Designing a minibinder against a J domain-containing protein required for chloroplast accumulation response 1

A tryptophan lies in the mostly helical site on this target, with greasy side chains on one side and a run of charged and polar ones on the other. The target is J domain-containing protein required for chloroplast accumulation response 1, from Pentapetalae, possibly just one domain of it. All structures and effects described here are computed, not measured.

Target sequence: MQECGKDKPTEVSKTLDGHQLSEGNTDSFGSLDEQQDKWAAREQTQQFGSMVQTEMQILDEKIRLWSTGKEADIRLLLSSLHHILWSDSGWSPVPLANIIEIPKVKKAYQRARLCLHPDKLQQRGATHKQKYIAEKAFSVLQDAWAVFISHDVFSR

Starting binder, 70 residues: SREERRRRFMRLYEEELRELRKAAAARGMSGSELAFFEELVEDIFEEFEENDLSEKTARAELRDFRRLLQ

Predicted structure:
């Protein structure tokens, strides 16, 4: 791996194969002759894929540790979001005690959306790793937000 | 132009508020629930205006907002 020498296919929410910080095996396309052979493409994919998979495994594990057990709890996700973001993300930690009331949760979520928004990240020149973290974090938060709306705003 | 872009999105913002108020009436929203959702629409407009979000992204946020009400 993996997390230790064991390769755990950890799923990113946008991949269906469950790999998140996996592995050492490659998703190479089979390589053949120059033509429709993929030996050049496989070699490039293997080298690039191995480096990207290692970085993705680290990032996926970071996202997994942050989100596991909290997927339906926007307050817990927001109050721990700072653990997975980088220092100049624009996000300031928010204690759980400050987001008990619905308007405070709304405000914190809107702040998070702004910090993680792909347009803002593009404008700031965010790194590949930062864009990946933001994409995954935004997806997790958006799902939890829909739960929050359904259960905390409409159910009352 | 920038003013043209603003006027276009302002029309969308006003349309979304009208649709929200129709949905609120149909769903029987309380005044506080309606205010909560009116602020969400208003915040999307502010993000577009003040944070230089693309029109495509702002329209996607309005669509996501509409899905919350269905």
């Amino acid at each position: 791996m993996q997390e230790c020498g064991k390769d755990k296919p950890t799923e990113v929410s946008k991949t269906l194969d469950g790999h998140q910080l996996s592995e050492g095996n490659t998703d190479s396309f089979g390589s053949l002759d120059e033509q429709q052979d993929k030996w050049a493409a496989r070699e490039q994919t293997q080298q690039f894929g191995s480096m990207v998979q290692t970085e993705m495994q680290i990032l996926d594990e970071k996202i997994r540790l942050w989100s596991t057990g909290k997927e339906a709890d926007i307050r817990l996700l927001l109050s721990s979001l700072h653990h997975i973001l980088w220092s100049d993300s624009g996000w300031s930690p928010v204690p759980l005690a400050n987001i008990i009331e619905i308007p405070k949760v709304k405000k914190a979520y809107q702040r998070a959306r702004l910090c993680l928004h792909p347009d803002k990240l593009q404008q700031r020149g965010a790194t590949h790793k930062q864009k990946y973290i933001a994409e995954k974090a935004f997806s997790v938060l958006q799902d939890a937000w829909a739960v929050f709306i359904s259960h905390d705003v409409f159910s009352r | 132009s920038r003013e043209e872009r603003r006027r276009r999105f302002m029309r969308l913002y006003e349309e979304e508020l009208r649709e929200l108020r129709k949905a609120a009436a149909a769903r029987g929203m309380s005044g506080s629930e309606l205010a909560f959702f009116e602020e969400l629409v208003e915040d999307i407009f502010e993000e577009f205006e003040e944070n230089d979000l693309s029109e495509k992204t702002a329209r996607a946020e309005l669509r996501d907002f509409r899905r919350l009400l269905q």

The binder meets the target mainly through helices 2 and 3 and the loop between them. Each round changes the parent sequence, meaning the best binder so far, and is compared with it.

Once L to D at position 40 is made, the predicted interaction with the target is undermined. In the parent sequence, this helix 2 leucine rests against the target's K106 and W145. The variant has no reliable pose, perhaps because a short, charged side chain is a poor partner for the tryptophan ring.

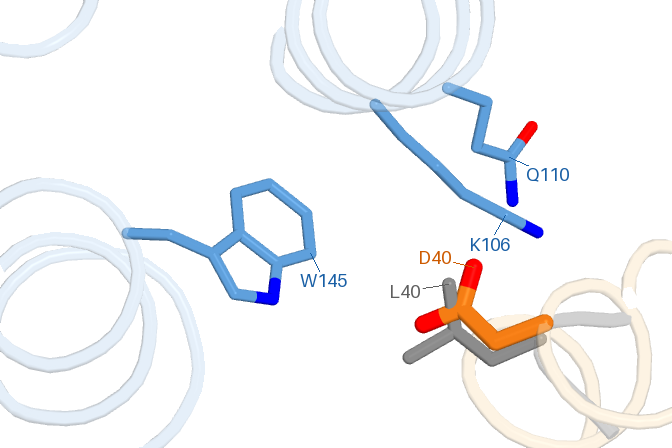
L to D at position 40 beside target K106, Q110 and W145, with the old side chain gray, the new one orange and target residues blue. Dashes in these pictures mark polar contacts in a single prediction; some don't hold up in repeat predictions, and the text doesn't count them.

What T to S at position 57 does to predicted binding is reduce it. The helix 3 threonine nestles against the target's H117 and D119 and hydrogen bonds to D119. Serine keeps the hydroxyl, yet its placement is uncertain, which suggests that the missing methyl group matters.

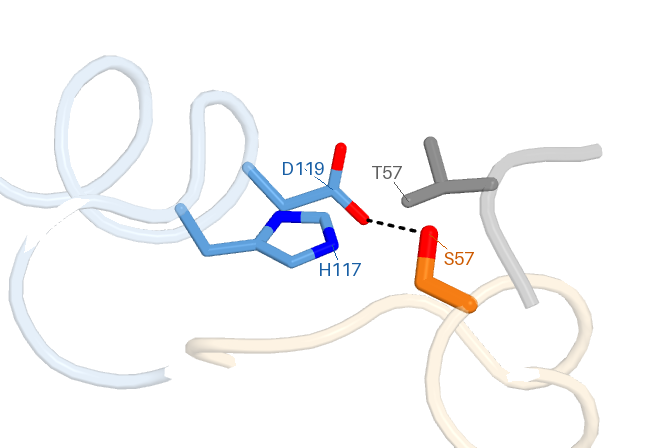
T to S at position 57, with target H117 and D119.

With E to L at position 39 and E to K at position 61, the binder is predicted to bind less readily. E39 in helix 2 forms a salt bridge with the target's K106, while E61 in helix 3 pairs with target R113 and hydrogen bonds to H117. Both negative charges go, and no dependable pose emerges. Either change could be responsible.

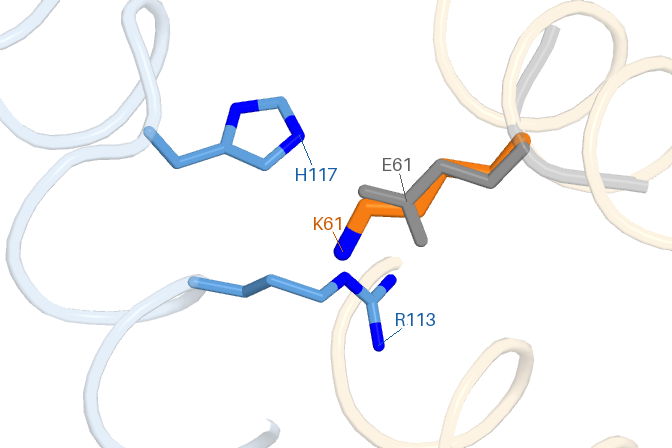
E to K at position 61, with target R113 and H117.

Once F to E at position 36 is made, the modelled interaction weakens. The helix 2 ring lies among the target's I102, K106, W145, I149 and V153. The variant cannot be placed with confidence, plausibly because a carboxylate is costly to bury in such greasy surroundings.

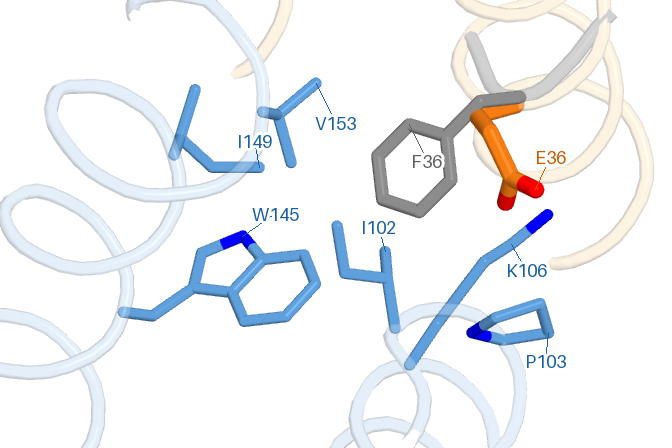
F to E at position 36, with target I102, K106, W145, I149 and V153.

Combining E to R at position 33 with E to D at position 61 improves predicted binding. In helix 2, E33 only grazes the target's V153 and F154, whereas R33 lies against F154. D61 keeps the bonds to target R113 and H117 with a shorter side chain. Elsewhere, binder R27 leaves F154 and binder F37 leaves V153. The gain cannot be assigned to either change alone, and both enter the parent sequence.

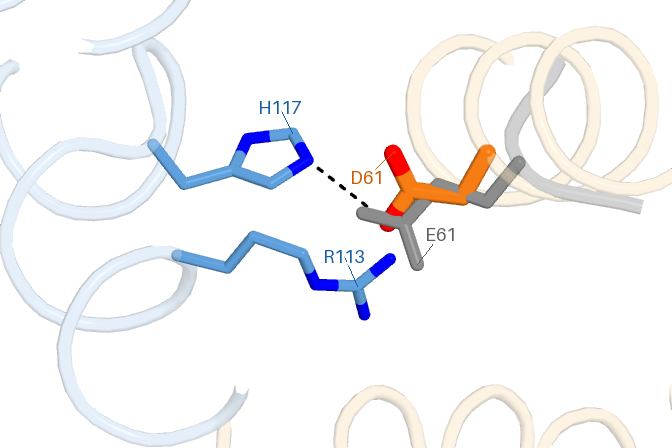
E to D at position 61, with target R113 and H117.

With E to R at position 47, the binder is expected to bind far less readily. In the parent sequence, this helix 2 glutamate forms a salt bridge with the target's R113. The variant has no settled pose, and the likely reason is that one arginine now faces another.

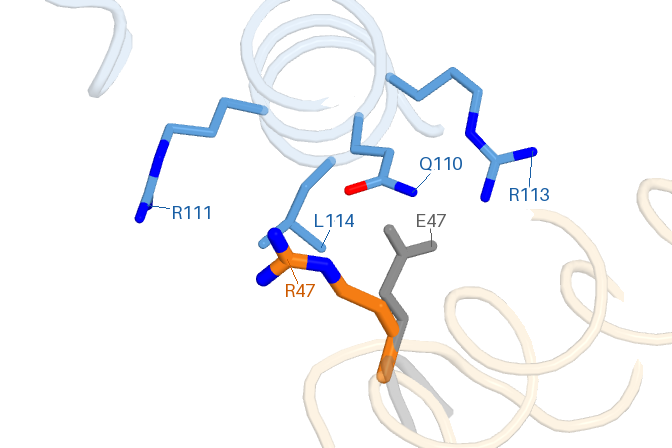
E to R at position 47, with target Q110, R111, R113 and L114.

Once D to L at position 43 and S to R at position 54 are made, the predicted interaction is severely undermined. D43 in helix 2 pairs with the target's K106 and hydrogen bonds to Q110, while S54 in the loop holds target D119 through backbone and side chain. Leucine cannot make the aspartate's bonds, and arginine may be too bulky for the loop. The pose is uncertain, and the two effects cannot be separated.

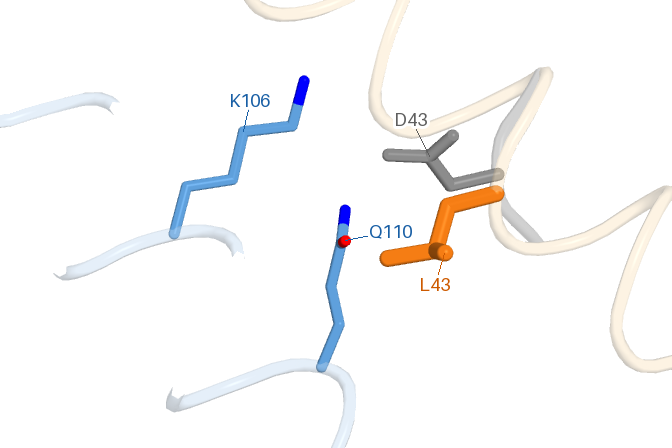
D to L at position 43, with target K106 and Q110.

Together, I to E at position 44 and S to T at position 54 reduce computed binding. I44 in helix 2 only brushes the target's R113, and E44 forms a salt bridge with it. T54 keeps the hydrogen bonds to target D119 and sits more snugly against it. Binder R27 regains target F154, and binder R33 bonds to the backbone of V153 and F154. However, binder D43 and E47 lose their salt bridges to K106 and R113, which may outweigh the additions.

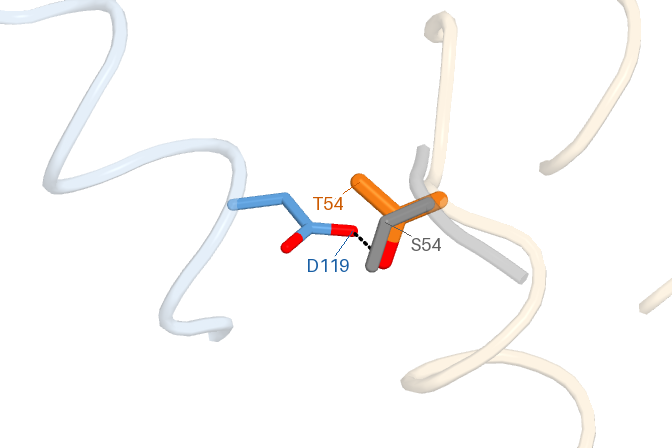
S to T at position 54, with target D119.

With D to L at position 52 and D to Y at position 64, the binder is predicted to bind much less readily. D52 in the loop hardly reaches the target's Q123, and D64 in helix 3 hydrogen bonds to target Q142. The variant has no trustworthy pose. Losing negative charge near a basic surface could explain this, though neither change is tested alone.

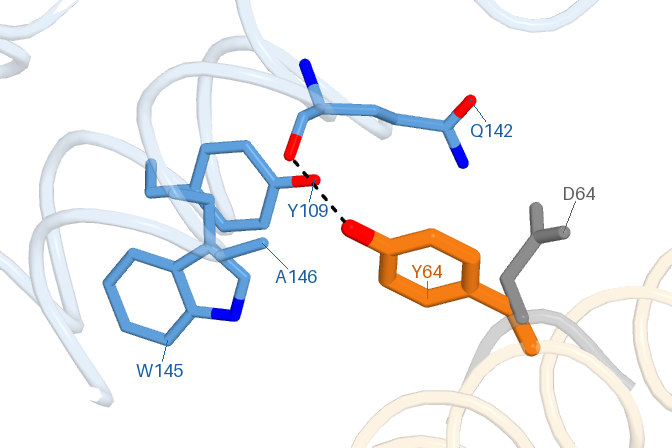
D to Y at position 64, with target Y109, Q142, W145 and A146.

Once E to F at position 39 is made, the modelled interaction is greatly weakened. The ring cannot replace the salt bridge to the target's K106, and the binder's placement is again unclear. Together with the earlier leucine variant, this points to a need for charge here.

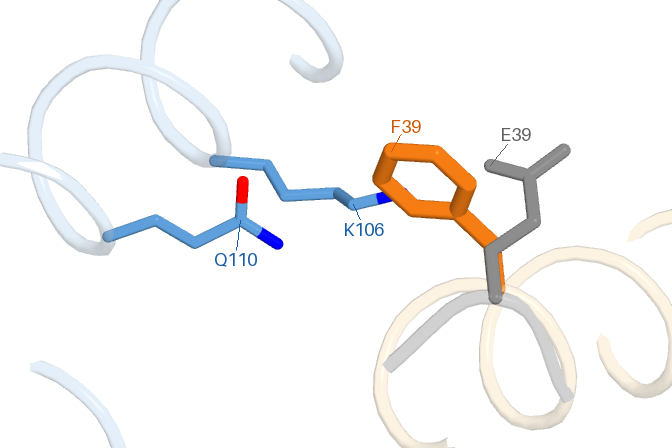
E to F at position 39, with target K106 and Q110.

What D to V at position 43 does to predicted binding is cut it sharply. Valine is close to aspartate in size but has no polar group for the target's K106 or Q110, and no reliable pose results. This lone change suggests that the earlier leucine here could have been harmful by itself.

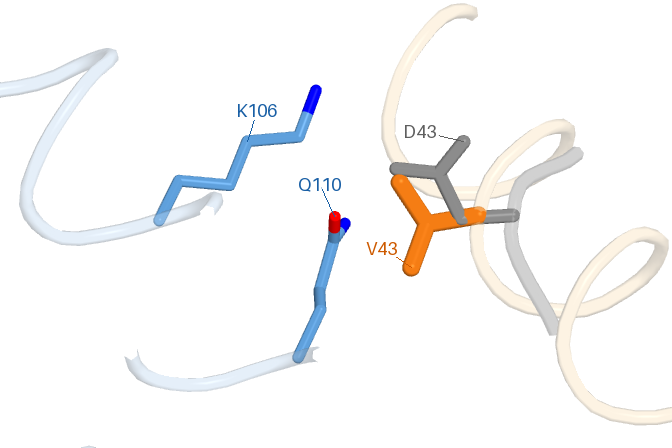
D to V at position 43, with target K106 and Q110.

With F to V at position 36 and D to K at position 61, the binder is expected to bind far less readily. In the current parent sequence, F36 covers the target's I149 and V153, and D61 bonds to target R113 and H117. The pose is unresolved. Valine probably covers less surface and lysine probably repels R113, but their shares of the loss are unknown.

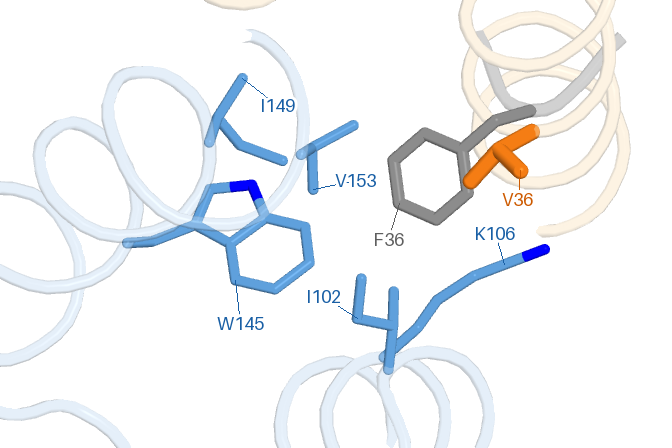
F to V at position 36, with target I102, K106, W145, I149 and V153.

Once F to E at position 45 and N to Q at position 51 are made, the predicted interaction suffers badly. Both sit in helix 2, where F45 has no consistent contact with the target and N51 leans on target L114. The variant cannot be placed reliably. Glutamine may fit poorly, or the phenylalanine may support the binder's own fold; the contacts do not decide between these.

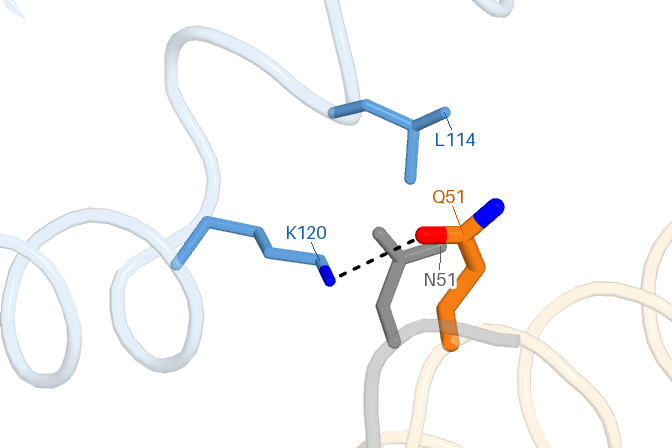
N to Q at position 51, with target L114 and K120.

The D to E change at position 64 improves modelled binding. Aspartate hydrogen bonds to the target's Q142. Glutamate instead rests against Q142, hydrogen bonds to target Y109 and forms a salt bridge with R113. The extra methylene seems to bring the same charge within reach of better partners. E64 joins the parent sequence.

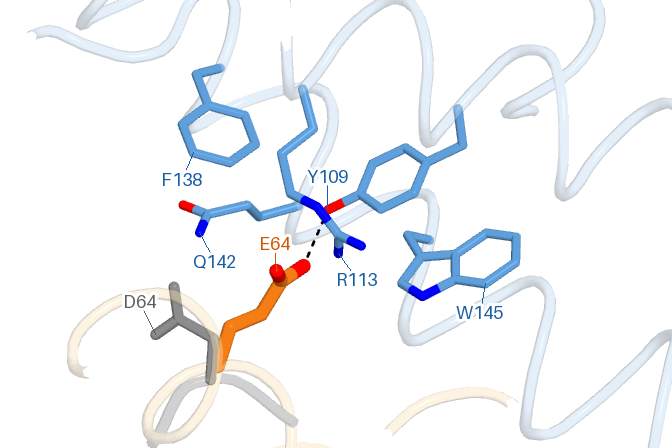
D to E at position 64, with target Y109, R113 and Q142.

With L to D at position 40 on this updated parent sequence, the binder is predicted to bind much less readily. Like leucine, the aspartate touches the target's K106, and it adds a salt bridge there and a hydrogen bond to Q110. Binder R33 reaches target R156, and the backbone of binder F36 bonds to K106. But binder D43 loses its bridge to K106, E47 leaves target L114 and L68 leaves target W145. The new acid appears to displace an existing partner while loosening nonpolar contact.

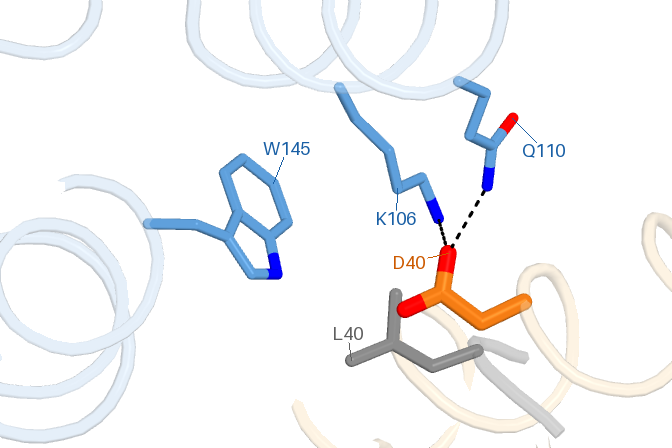
L to D at position 40, with target K106, Q110 and W145.

Once S to E at position 32 is made, the predicted interaction is strengthened. Neither side chain at this helix 2 position keeps in contact with the target, so the contacts do not explain the gain. Glutamate might stabilize the start of the helix or complement the site's positive charge from a distance. E32 is carried forward.

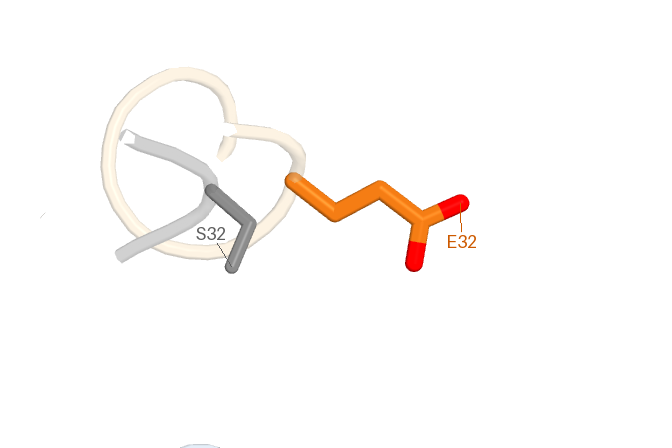
S to E at position 32, with no target residue close enough to be drawn.

What I to D at position 44 does to computed binding is reduce it steeply. A glancing contact with the target's R113 becomes a salt bridge, but binder E64 loses its own bridge to R113. Binder D61 also loses its hydrogen bond to target H117, and D43 sits less closely against target Q110. As with glutamate here, another acid seems to compete for an arginine that already has partners.

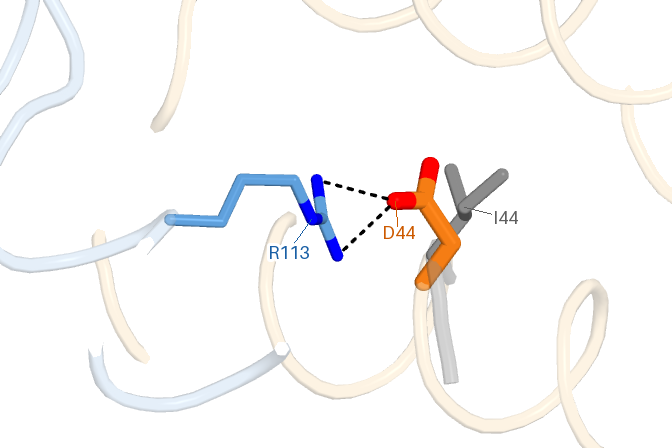
I to D at position 44, with target R113.

With L to D at position 40, now alongside E32, the binder is expected to bind far less readily. The leucine lies against the target's K106 and W145, while aspartate keeps only K106 and forms a salt bridge with it. The backbone of binder F36 also bonds to K106. Meanwhile binder D43 and E64 lose their bridges to K106 and R113, and binder L68 leaves W145. In each background tried, an acid seems a poor trade for this leucine.

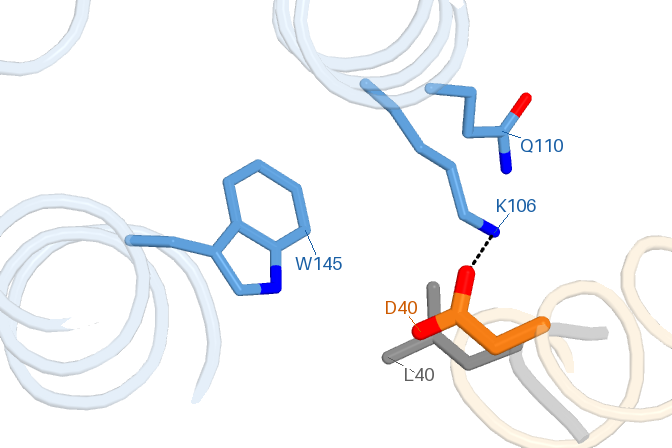
L to D at position 40, with target K106, Q110 and W145.

The best design carries S to E at position 32, E to R at position 33, E to D at position 61 and D to E at position 64. It is predicted to bind far better than the starting binder, with a confidently modelled interface.

Final binder: SREERRRRFMRLYEEELRELRKAAAARGMSGERLAFFEELVEDIFEEFEENDLSEKTARADLREFRRLLQ

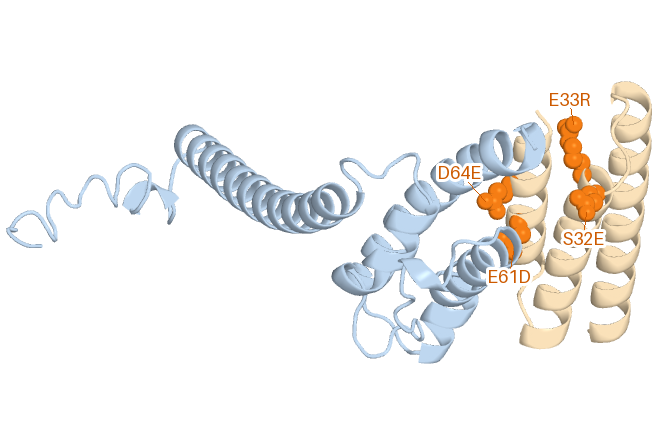
The whole final complex, with the target pale blue, the binder pale orange and side chains that differ from the start as orange spheres.

The predictions favor a binder that covers the target's greasy patch, made of I102, W145, A146, I149, V153 and F154, with large nonpolar side chains. Binder F36 and L40 have the most direct support, and M29, F37, L68 and R33 complete the cover. They also favor well-placed acids: binder E39 and D43 for the target's K106, and binder E47, D61 and E64 for its R113, with E preferred to D at position 64. At the target's H117 and D119, binder S54 and T57 supply hydroxyls, and T is preferred to S at position 57. E is favored at position 32 despite making no steady contact.

The changes to avoid, by these predictions, are nonpolar or positive replacements for the interface acids, an acid at position 36, and extra acids at positions 40 or 44, where new salt bridges come at the expense of existing ones.